# Antibody mutations against a Bacteroidales LytTR-type protein

The target is an HTH LytTR-type domain-containing protein from Bacteroidales: MANEINPFFVIENTDEINYIEKCEGYTIITMSNTEQIISDFSLEKLEKLLPSDKFMRVHKAFIVKTSLITEIFQIGNFHQAILKNGKRIPISKRKKCVLLSKLITIK

The starting antibody Fv, numbered sequentially along each chain, is: VH: QVQLQQPGAELVKPGASVKMSCKASGYTFTRYAMTWVKQRPGQGLEWIGDIRTRTGKTNYNEKFKSKATLTVDTSSSTAYMQLRSLTSEDSAVYYCARYDVYSVTGYRPLDYWGQGTSVTVSS VL: DIVLTQSPVSLAVSLGQRATISCRASESLDLFGVEGFYWYQQKPGQAPKLLIYRADILESGIPARFSGSGSRTDFTLTIHPVEADDVATYYCQQSVRRPSTFGGGTKLEIK

Predicted structure:
Amino acid sequence: MANEINPFFVIENTDEINYIEKCEGYTIITMSNTEQIISDFSLEKLEKLLPSDKFMRVHKAFIVKTSLITEIFQIGNFHQAILKNGKRIPISKRKKCVLLSKLITIK
Amino acid sequence: QVQLQQPGAELVKPGASVKMSCKASGYTFTRYAMTWVKQRPGQGLEWIGDIRTRTGKTNYNEKFKSKATLTVDTSSSTAYMQLRSLTSEDSAVYYCARYDVYSVTGYRPLDYWGQGTSVTVSS
Amino acid sequence: DIVLTQSPVSLAVSLGQRATISCRASESLDLFGVEGFYWYQQKPGQAPKLLIYRADILESGIPARFSGSGSRTDFTLTIHPVEADDVATYYCQQSVRRPSTFGGGTKLEIK
């Protein structure tokens, strides 16, 4: 069951949120300690709550803390971000160039 | 049964530092952040900052960023605040209060308070 | 910083009557229908005590004669009926935006 999440939890804990995945009728917030919180907030609502200089909606199903992205790669028409823990997250074609620019600038 | 134990008073000299404690009992220390609040005599309340007891991460009021340092010792369930370069403006009662920052569904930021430490900066 | 303006600064109320304390915020304190707004009671020589959280939810152990109302920028604490034990200073607080801020306080006295 999805939690009726407190929006202030999201705001107060941004440093401990790694990424968010959309599922049918809910979202899953993955914390830095690997804890997963099943949330009733949409990605649209969560995107409004999270700081845009630290998080990006990289795909229709994902919001990611951009500092965790170590690599961008492509398989055919699919583009993926690789996080520090090895997790692969799909990214939209539109967001690829923005993410590559961020990785080059940070490096 | 929740308790936040603070020392009652500290008398300090101008220019010195003071480190005060807030010992928690009756709850899981790492489940809550610890908040510090200043109250000068006859005046209102000022938020100094808070510290995440799980990670040691701090958030400071910019007004106090050069004045206060917040730390925690999870093994003793104790939070600390150090005030540096003390002046008469720092004479106040300083409270610690439990901050329910980790509640996913509920939100009660300062539900239990210590009784405060009265700091007097003597000339 | 979000400024909280309390009114009145002090009031005197007869036992059994209604006390009304206002707190106005310089910005909306609403986030998706949840108010980041709280009321505290502070008696002389004591720490503040939480009375009401999220603007209108009574903290456990607080008498039902205390109630909170309001939303966005305008909030009210009501005490009815006022009892002798209610002599205190009352503070509002917001936790929507850092730094968290408090109102200037309202001193309640018995007339």

Nothing here was measured in a lab: the structures and the effects on binding are all computational predictions.

## 1. Is light-chain Gly36Tyr predicted to bind more tightly than the parent sequence?

No, the prediction is for much weaker binding. Gly36 lies in CDR-L1, just grazing the target's Phe8, and with tyrosine in its place the antibody has no reliable modelled pose. Glycine takes up little room and allows backbone angles that other residues resist, so a large ring may crowd the site or distort the loop. The starting design remains the parent sequence.

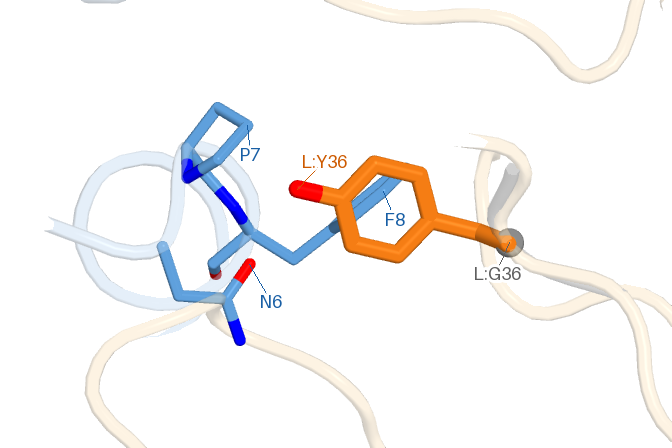
Light-chain Gly36Tyr overlaid on the parent's pose near target Asn6, Pro7 and Phe8, with the old residue gray, the new one orange and the target's residues blue. Dashes in these pictures mark polar contacts in a single prediction; a bond that most other predictions lack is treated as absent in the text.

## 2. Is heavy-chain Tyr102Thr expected to bind the target worse?

Yes, far worse in the prediction. In the parent, this CDR-H3 tyrosine rests against the target's Asn13 and Glu16, while the threonine mutant cannot be placed on the target with confidence. Threonine keeps a hydroxyl but has neither the reach nor the flat face of the ring, which probably matter against these polar side chains. Tyr102 stays.

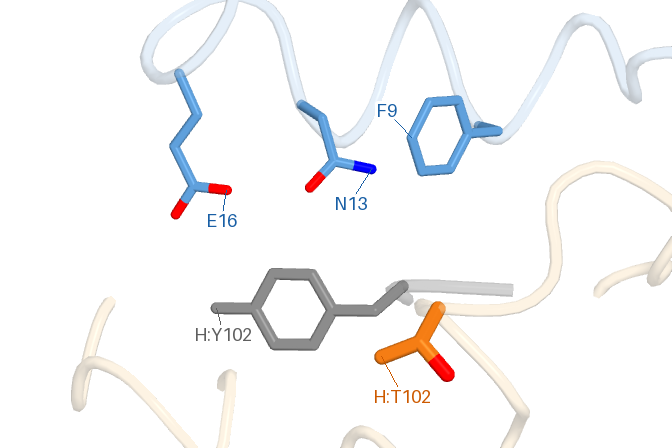
Heavy-chain Tyr102Thr, shown with target Phe9, Asn13 and Glu16.

## 3. Would ordering heavy-chain Tyr102Trp give me a better predicted binder?

No, a worse one is predicted. Tryptophan still touches the target's Glu16, but it leaves Asn13 and leans on Phe9 and Met31. Nearby, heavy-chain Arg108 gains a salt bridge to target Glu12.

The new contacts do not make up for the change. Taken with the threonine result, this suggests that the position suits tyrosine's particular size and shape, so the mutation is dropped.

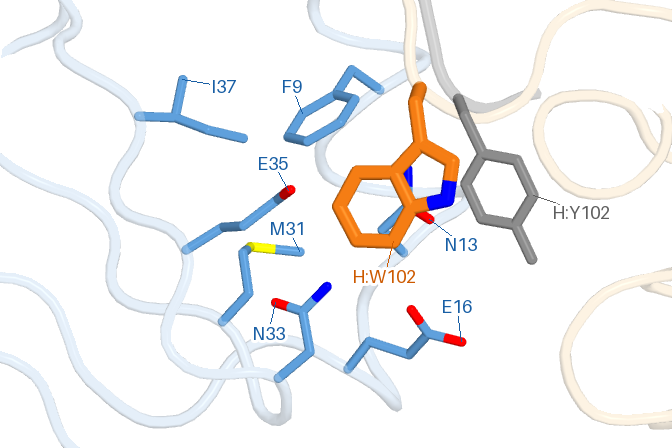
Heavy-chain Tyr102Trp among target residues including Phe9, Asn13, Glu16 and Met31.

## 4. Quick check on light-chain Leu29Phe: predicted gain, loss or wash?

A large predicted loss. Leu29, in CDR-L1, makes only glancing contact with the target's Phe8, yet the phenylalanine mutant yields no trustworthy pose. So little contact cannot explain so large an effect. One possibility is that the leucine supports its own loop, in a space that a rigid ring fits poorly. The parent is unchanged.

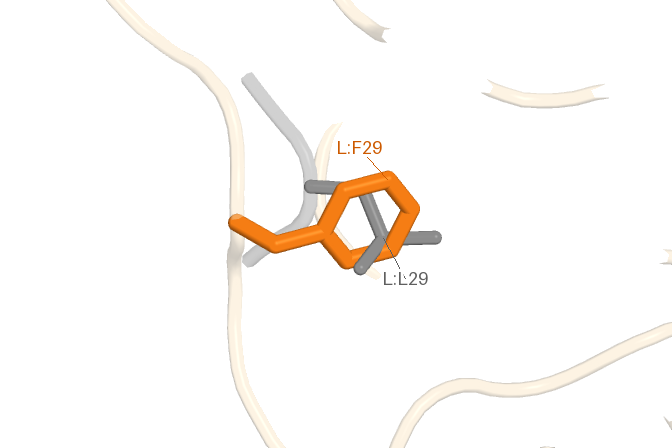
Light-chain Leu29Phe overlaid on the parent's pose, with no target residue close enough to draw.

## 5. After light-chain Leu29Asp, how well is the antibody expected to bind?

Probably much less well than before. Once again the faint contact with target Phe8 gives way to a complex that cannot be modelled confidently. Both a larger aromatic and a smaller charged side chain fare badly here, which fits the idea that leucine's shape and hydrophobicity help hold CDR-L1 in place. Leu29 is retained.

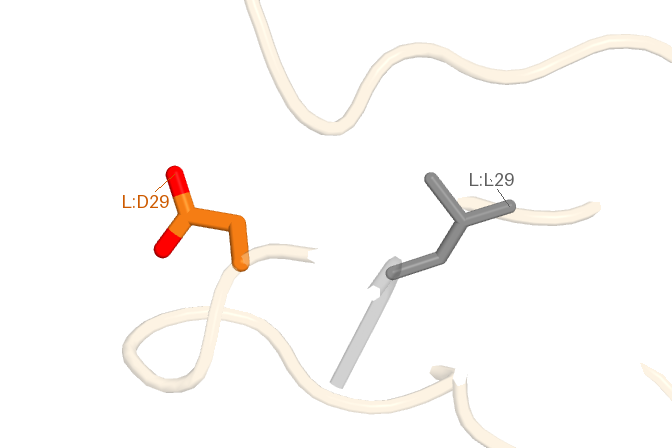
Light-chain Leu29Asp superimposed on the parent's pose, with no target residue within drawing range.

## 6. Does heavy-chain Val104Pro bind more tightly than the parent in the model?

Yes, it is predicted to bind more tightly. Val104 in CDR-H3 packs against the target's Asn3, Ile5, Phe9 and Ile37, and forms a backbone-to-backbone hydrogen bond with Asn6. Proline keeps that bond and the packing on Phe9 and Ile37, but lets go of Asn3 and Ile5. Elsewhere, heavy-chain Arg52 and light-chain Arg98 lose their salt bridges to target Glu12, and heavy-chain Tyr102 slips off Asn13.

These losses do not explain an improvement. Proline restricts the backbone, so it may hold the loop in a shape suited to binding while still offering a nonpolar surface. This mutant becomes the parent sequence.

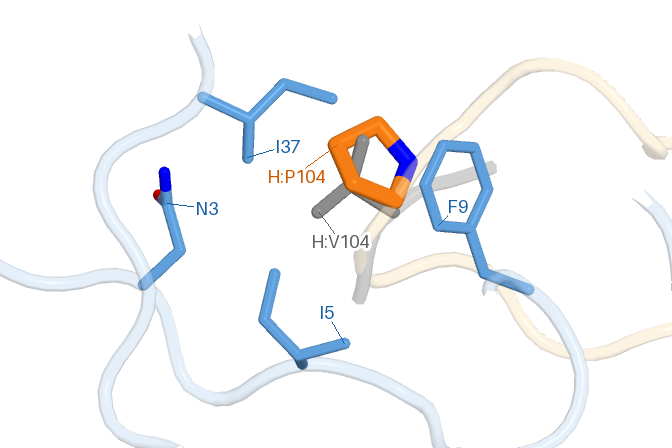
Heavy-chain Val104Pro beside target Asn3, Ile5, Phe9 and Ile37.

## 7. Is light-chain Leu31Trp going to bind worse, according to the prediction?

Yes, and by a wide computed margin. Leu31 in CDR-L1 nestles into a hydrophobic patch formed by the target's Pro7, Phe8, Ile11 and Leu49. With tryptophan, no dependable pose emerges. The patch should welcome a nonpolar side chain, so the likely problem is the bulk of the indole ring. The parent keeps its leucine.

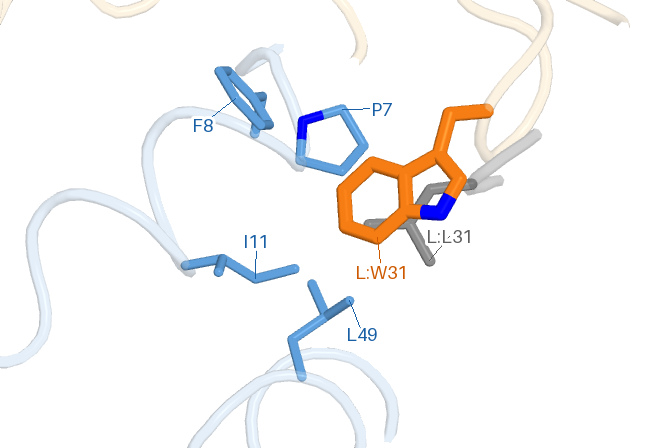
Light-chain Leu31Trp with target Pro7, Phe8, Ile11 and Leu49.

## 8. Would light-chain Arg98Val get me a better predicted binder than I have now?

No, a roughly equivalent one is predicted. In the current parent, Arg98 of CDR-L3 only brushes the target's Glu12, and valine makes no consistent contact at all. Heavy-chain Arg54 picks up a salt bridge to target Glu16, while heavy-chain Val101 stops packing against Glu12. The arginine's charge seems to contribute little in this setting, but removing it brings no benefit, so it stays.

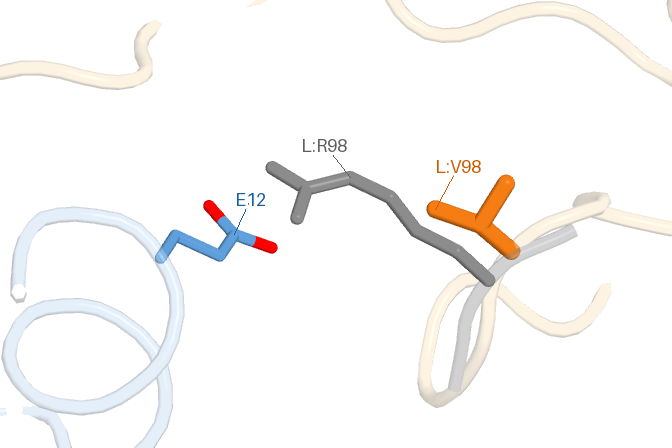
Light-chain Arg98Val and target Glu12.

## 9. Light-chain Phe32Gln: a computed gain, loss or wash?

A computed loss. The CDR-L1 phenylalanine lies against the target's Pro7, Phe41, Lys45 and Leu49, and glutamine keeps all of these except Phe41. Heavy-chain Arg54 and light-chain Arg98 gain salt bridges to target Glu16 and Glu12 respectively, and heavy-chain Tyr107 gains packing on Asn6.

Even with those additions, the mutant is set aside. A polar amide is probably a poor substitute for a ring on this largely nonpolar surface, which includes the hydrocarbon stem of the lysine.

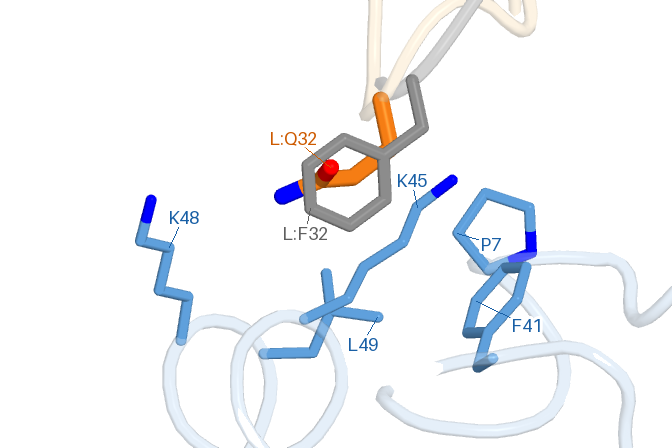
Light-chain Phe32Gln with target Pro7, Phe41, Lys45, Lys48 and Leu49.

## 10. How well should the antibody bind after light-chain Val96Tyr?

Probably better than before, the prediction says. Both the old and new CDR-L3 side chains pack against the target's Phe8, and the mutant also restores the salt bridge from light-chain Arg98 to target Glu12. Tyrosine's ring plausibly covers the phenylalanine more fully than valine can. The mutation joins heavy-chain Val104Pro in the parent sequence.

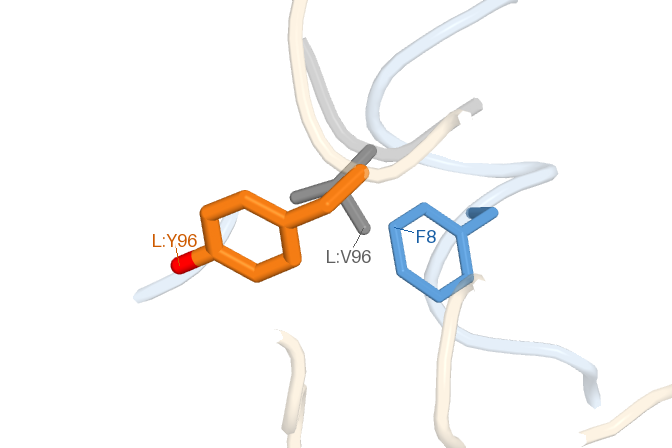
Light-chain Val96Tyr next to target Phe8.

## 11. Is light-chain Phe32Ser modelled to bind more tightly than the parent?

No, its predicted binding is far weaker. Phe32 covers the target's Pro7, Lys45 and Leu49 in this parent, and the serine mutant has no convincing pose. Glutamine was at least long enough to reach those residues, whereas serine is both polar and short. The two results suggest that this position needs a sizeable hydrophobic side chain, and Phe32 remains.

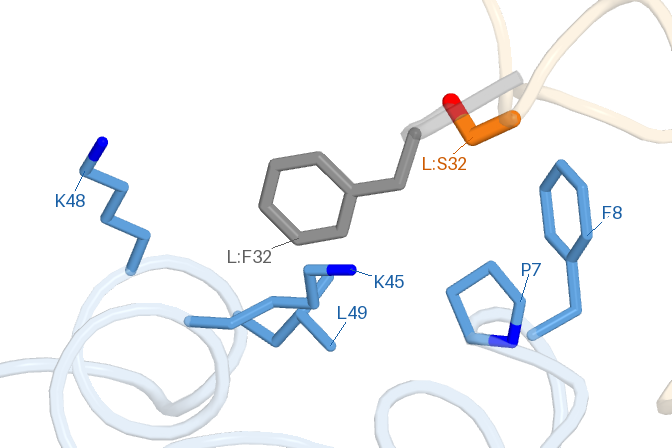
Light-chain Phe32Ser overlaid on the parent's pose, with target Pro7, Phe8, Lys45, Lys48 and Leu49.

## 12. Should we expect heavy-chain Thr105Ser to bind worse?

No, it is predicted to bind about equally well. Thr105 in CDR-H3 touches the target's Asn3, while serine instead forms a hydrogen bond to the backbone of Glu4. Trading a little packing for a polar contact along this target loop appears to be an even exchange. The parent keeps threonine.

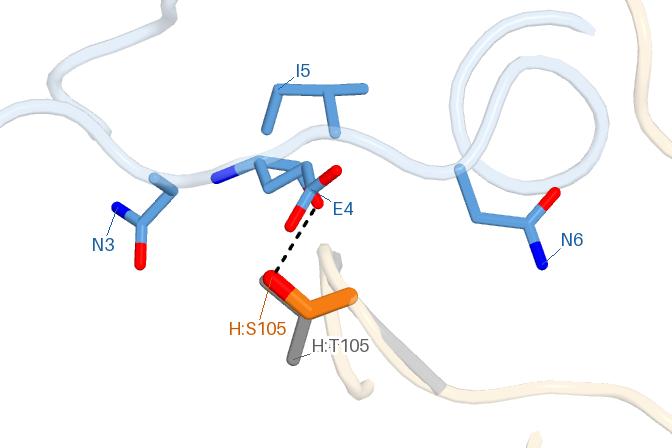
Heavy-chain Thr105Ser alongside target Asn3, Glu4, Ile5 and Asn6.

## 13. If I order light-chain Ser95Tyr, can I expect a better binder?

No, the prediction is for an equivalent one. Ser95 in CDR-L3 skims the target's Phe8, and tyrosine finds no lasting contact with the target. The same residue helped next door at position 96, which suggests that an added ring pays off only where it can meet the target's surface. Ser95 is left in place.

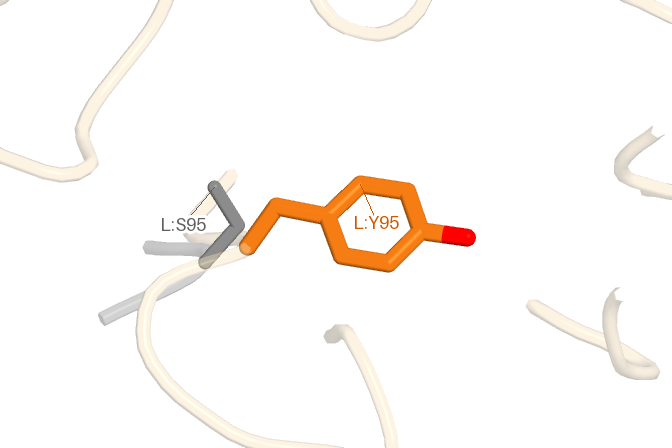
Light-chain Ser95Tyr, with no target residue near enough to be shown.

## 14. Is heavy-chain Arg108Lys a gain, a loss or a wash in the model?

A predicted wash. Arg108 in CDR-H3 rests against the target's Phe9, a contact that lysine does not sustain, perhaps because it lacks arginine's flat guanidinium group. In the same loop, Tyr107 gains packing on target Phe8 and Glu12, while Gly106 loses its backbone hydrogen bond to Asn6. These shifts may cancel out, and the mutation is not carried forward.

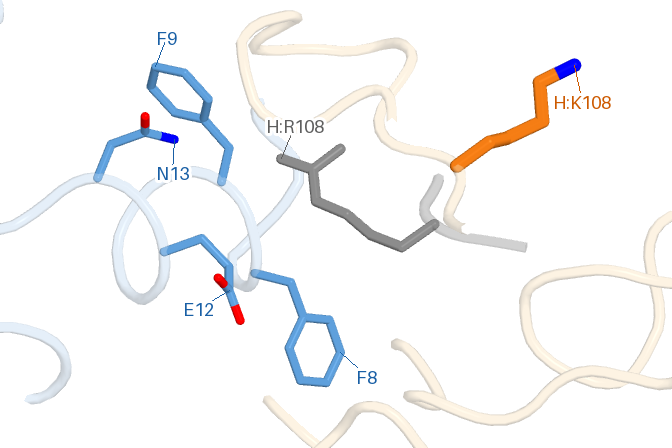
Heavy-chain Arg108Lys with target Phe8, Phe9, Glu12 and Asn13.

## 15. After heavy-chain Arg54Asn, where does predicted binding stand?

Probably about where it was. Arg54 in CDR-H2 forms a salt bridge with the target's Glu16, and the shorter, neutral asparagine has no stable contact. That bridge has come and gone in other mutants, so it may be a loose pairing that is worth little in competition with water. The parent is unchanged.

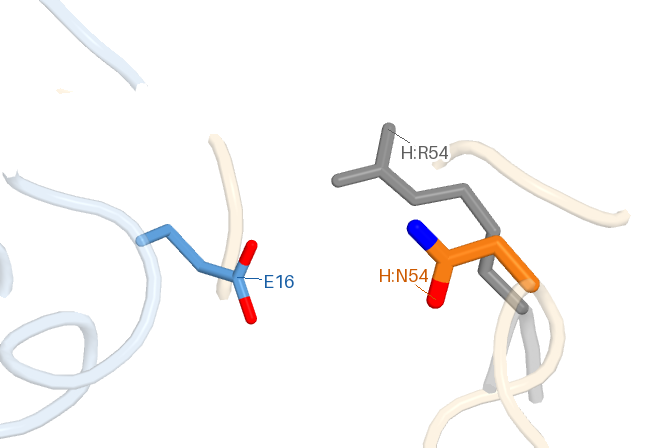
Heavy-chain Arg54Asn and target Glu16.

## 16. Is heavy-chain Arg52Lys computed to bind more tightly than the parent?

Yes, tighter binding is predicted. In this parent, Arg52 of CDR-H2 forms a salt bridge with the target's Glu12 and a hydrogen bond to its backbone. Lysine keeps the backbone bond, adds a hydrogen bond to Asn13, and makes its salt bridges with Asp15 and Glu16 instead. Heavy-chain Tyr102 now packs against target Asn13 and Glu16 and hydrogen-bonds to the latter, although heavy-chain Lys57 loses its bridge to Asp15.

The charge is the same, so the benefit probably comes from geometry. Lysine's compact ammonium group seems to fit better among these oxygen-rich residues. The mutation enters the parent sequence.

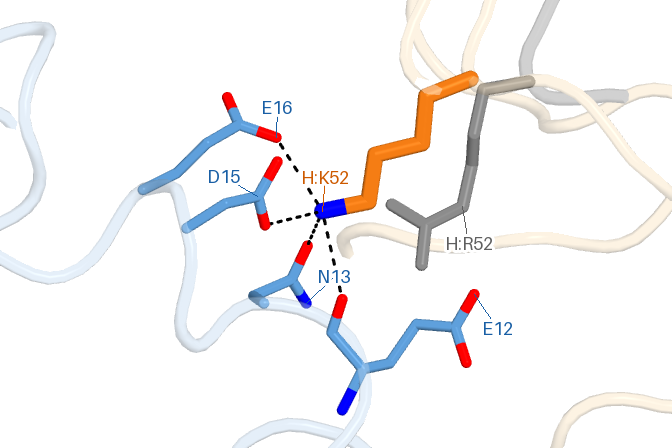
Heavy-chain Arg52Lys with target Glu12, Asn13, Asp15 and Glu16.

## 17. Will light-chain Leu31Val come out as a worse predicted binder?

No, it is predicted to be about equal. Valine keeps leucine's contacts with the target's Pro7, Phe8 and Ile11 but falls short of Leu49. Light-chain Phe32 gains target Lys48 and loses Pro7, and heavy-chain Tyr99 no longer packs against Glu12. Set beside the tryptophan result, this suggests that the patch accepts a slightly smaller aliphatic side chain more readily than a bulky ring. Leu31 stays.

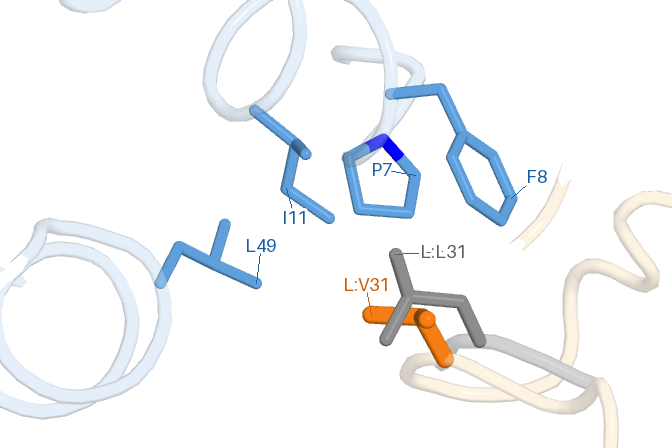
Light-chain Leu31Val against target Pro7, Phe8, Ile11 and Leu49.

## What this target wants from a binder

The best design combines heavy-chain Arg52Lys/Val104Pro with light-chain Val96Tyr. It is predicted to bind far better than the starting antibody, although its modelled interface carries only moderate confidence.

Its sequence is: VH: QVQLQQPGAELVKPGASVKMSCKASGYTFTRYAMTWVKQRPGQGLEWIGDIKTRTGKTNYNEKFKSKATLTVDTSSSTAYMQLRSLTSEDSAVYYCARYDVYSPTGYRPLDYWGQGTSVTVSS VL: DIVLTQSPVSLAVSLGQRATISCRASESLDLFGVEGFYWYQQKPGQAPKLLIYRADILESGIPARFSGSGSRTDFTLTIHPVEADDVATYYCQQSYRRPSTFGGGTKLEIK

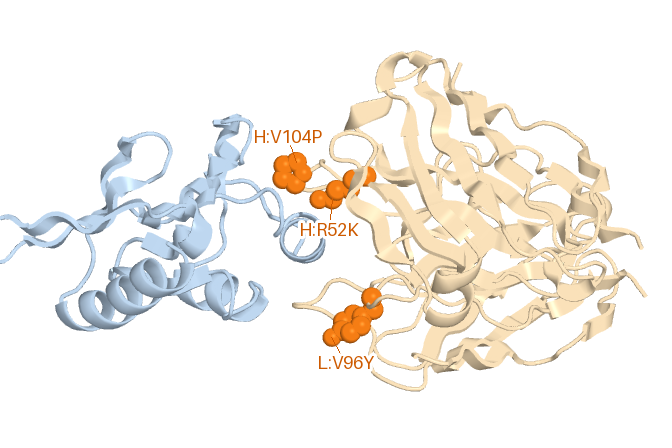
The whole final complex, with the target pale blue, the antibody pale orange and the side chains that differ from the start as orange spheres.

On the target's hydrophobic face, around Pro7, Phe8, Ile11, Phe41 and Leu49, the predictions favor well-fitted nonpolar packing from the light chain. That means leucine or valine at 31, phenylalanine at 32 and tyrosine at 96. Beside this face, they favor heavy-chain Pro104 against target Phe9 and Ile37, with the CDR-H3 backbone hydrogen-bonded to Asn6.

Along the target's acidic stretch of Glu12, Asn13, Asp15 and Glu16, they favor lysine at heavy-chain 52 and tyrosine at 102. Heavy-chain Tyr99 and Val101 also contact this stretch, and Asp50 sits near the like charge of target Glu12, but none of these was mutated. Placement seems to matter more than total charge, since heavy-chain Arg54 and light-chain Arg98 can each be neutralized with little predicted effect.

The predictions argue against bulky rings at light-chain 31 and 36, polar residues at light-chain 32, and threonine or tryptophan at heavy-chain 102. They also favor leaving light-chain Leu29 alone: like Gly36, it hardly meets the target, yet the replacements tried carry a large predicted cost.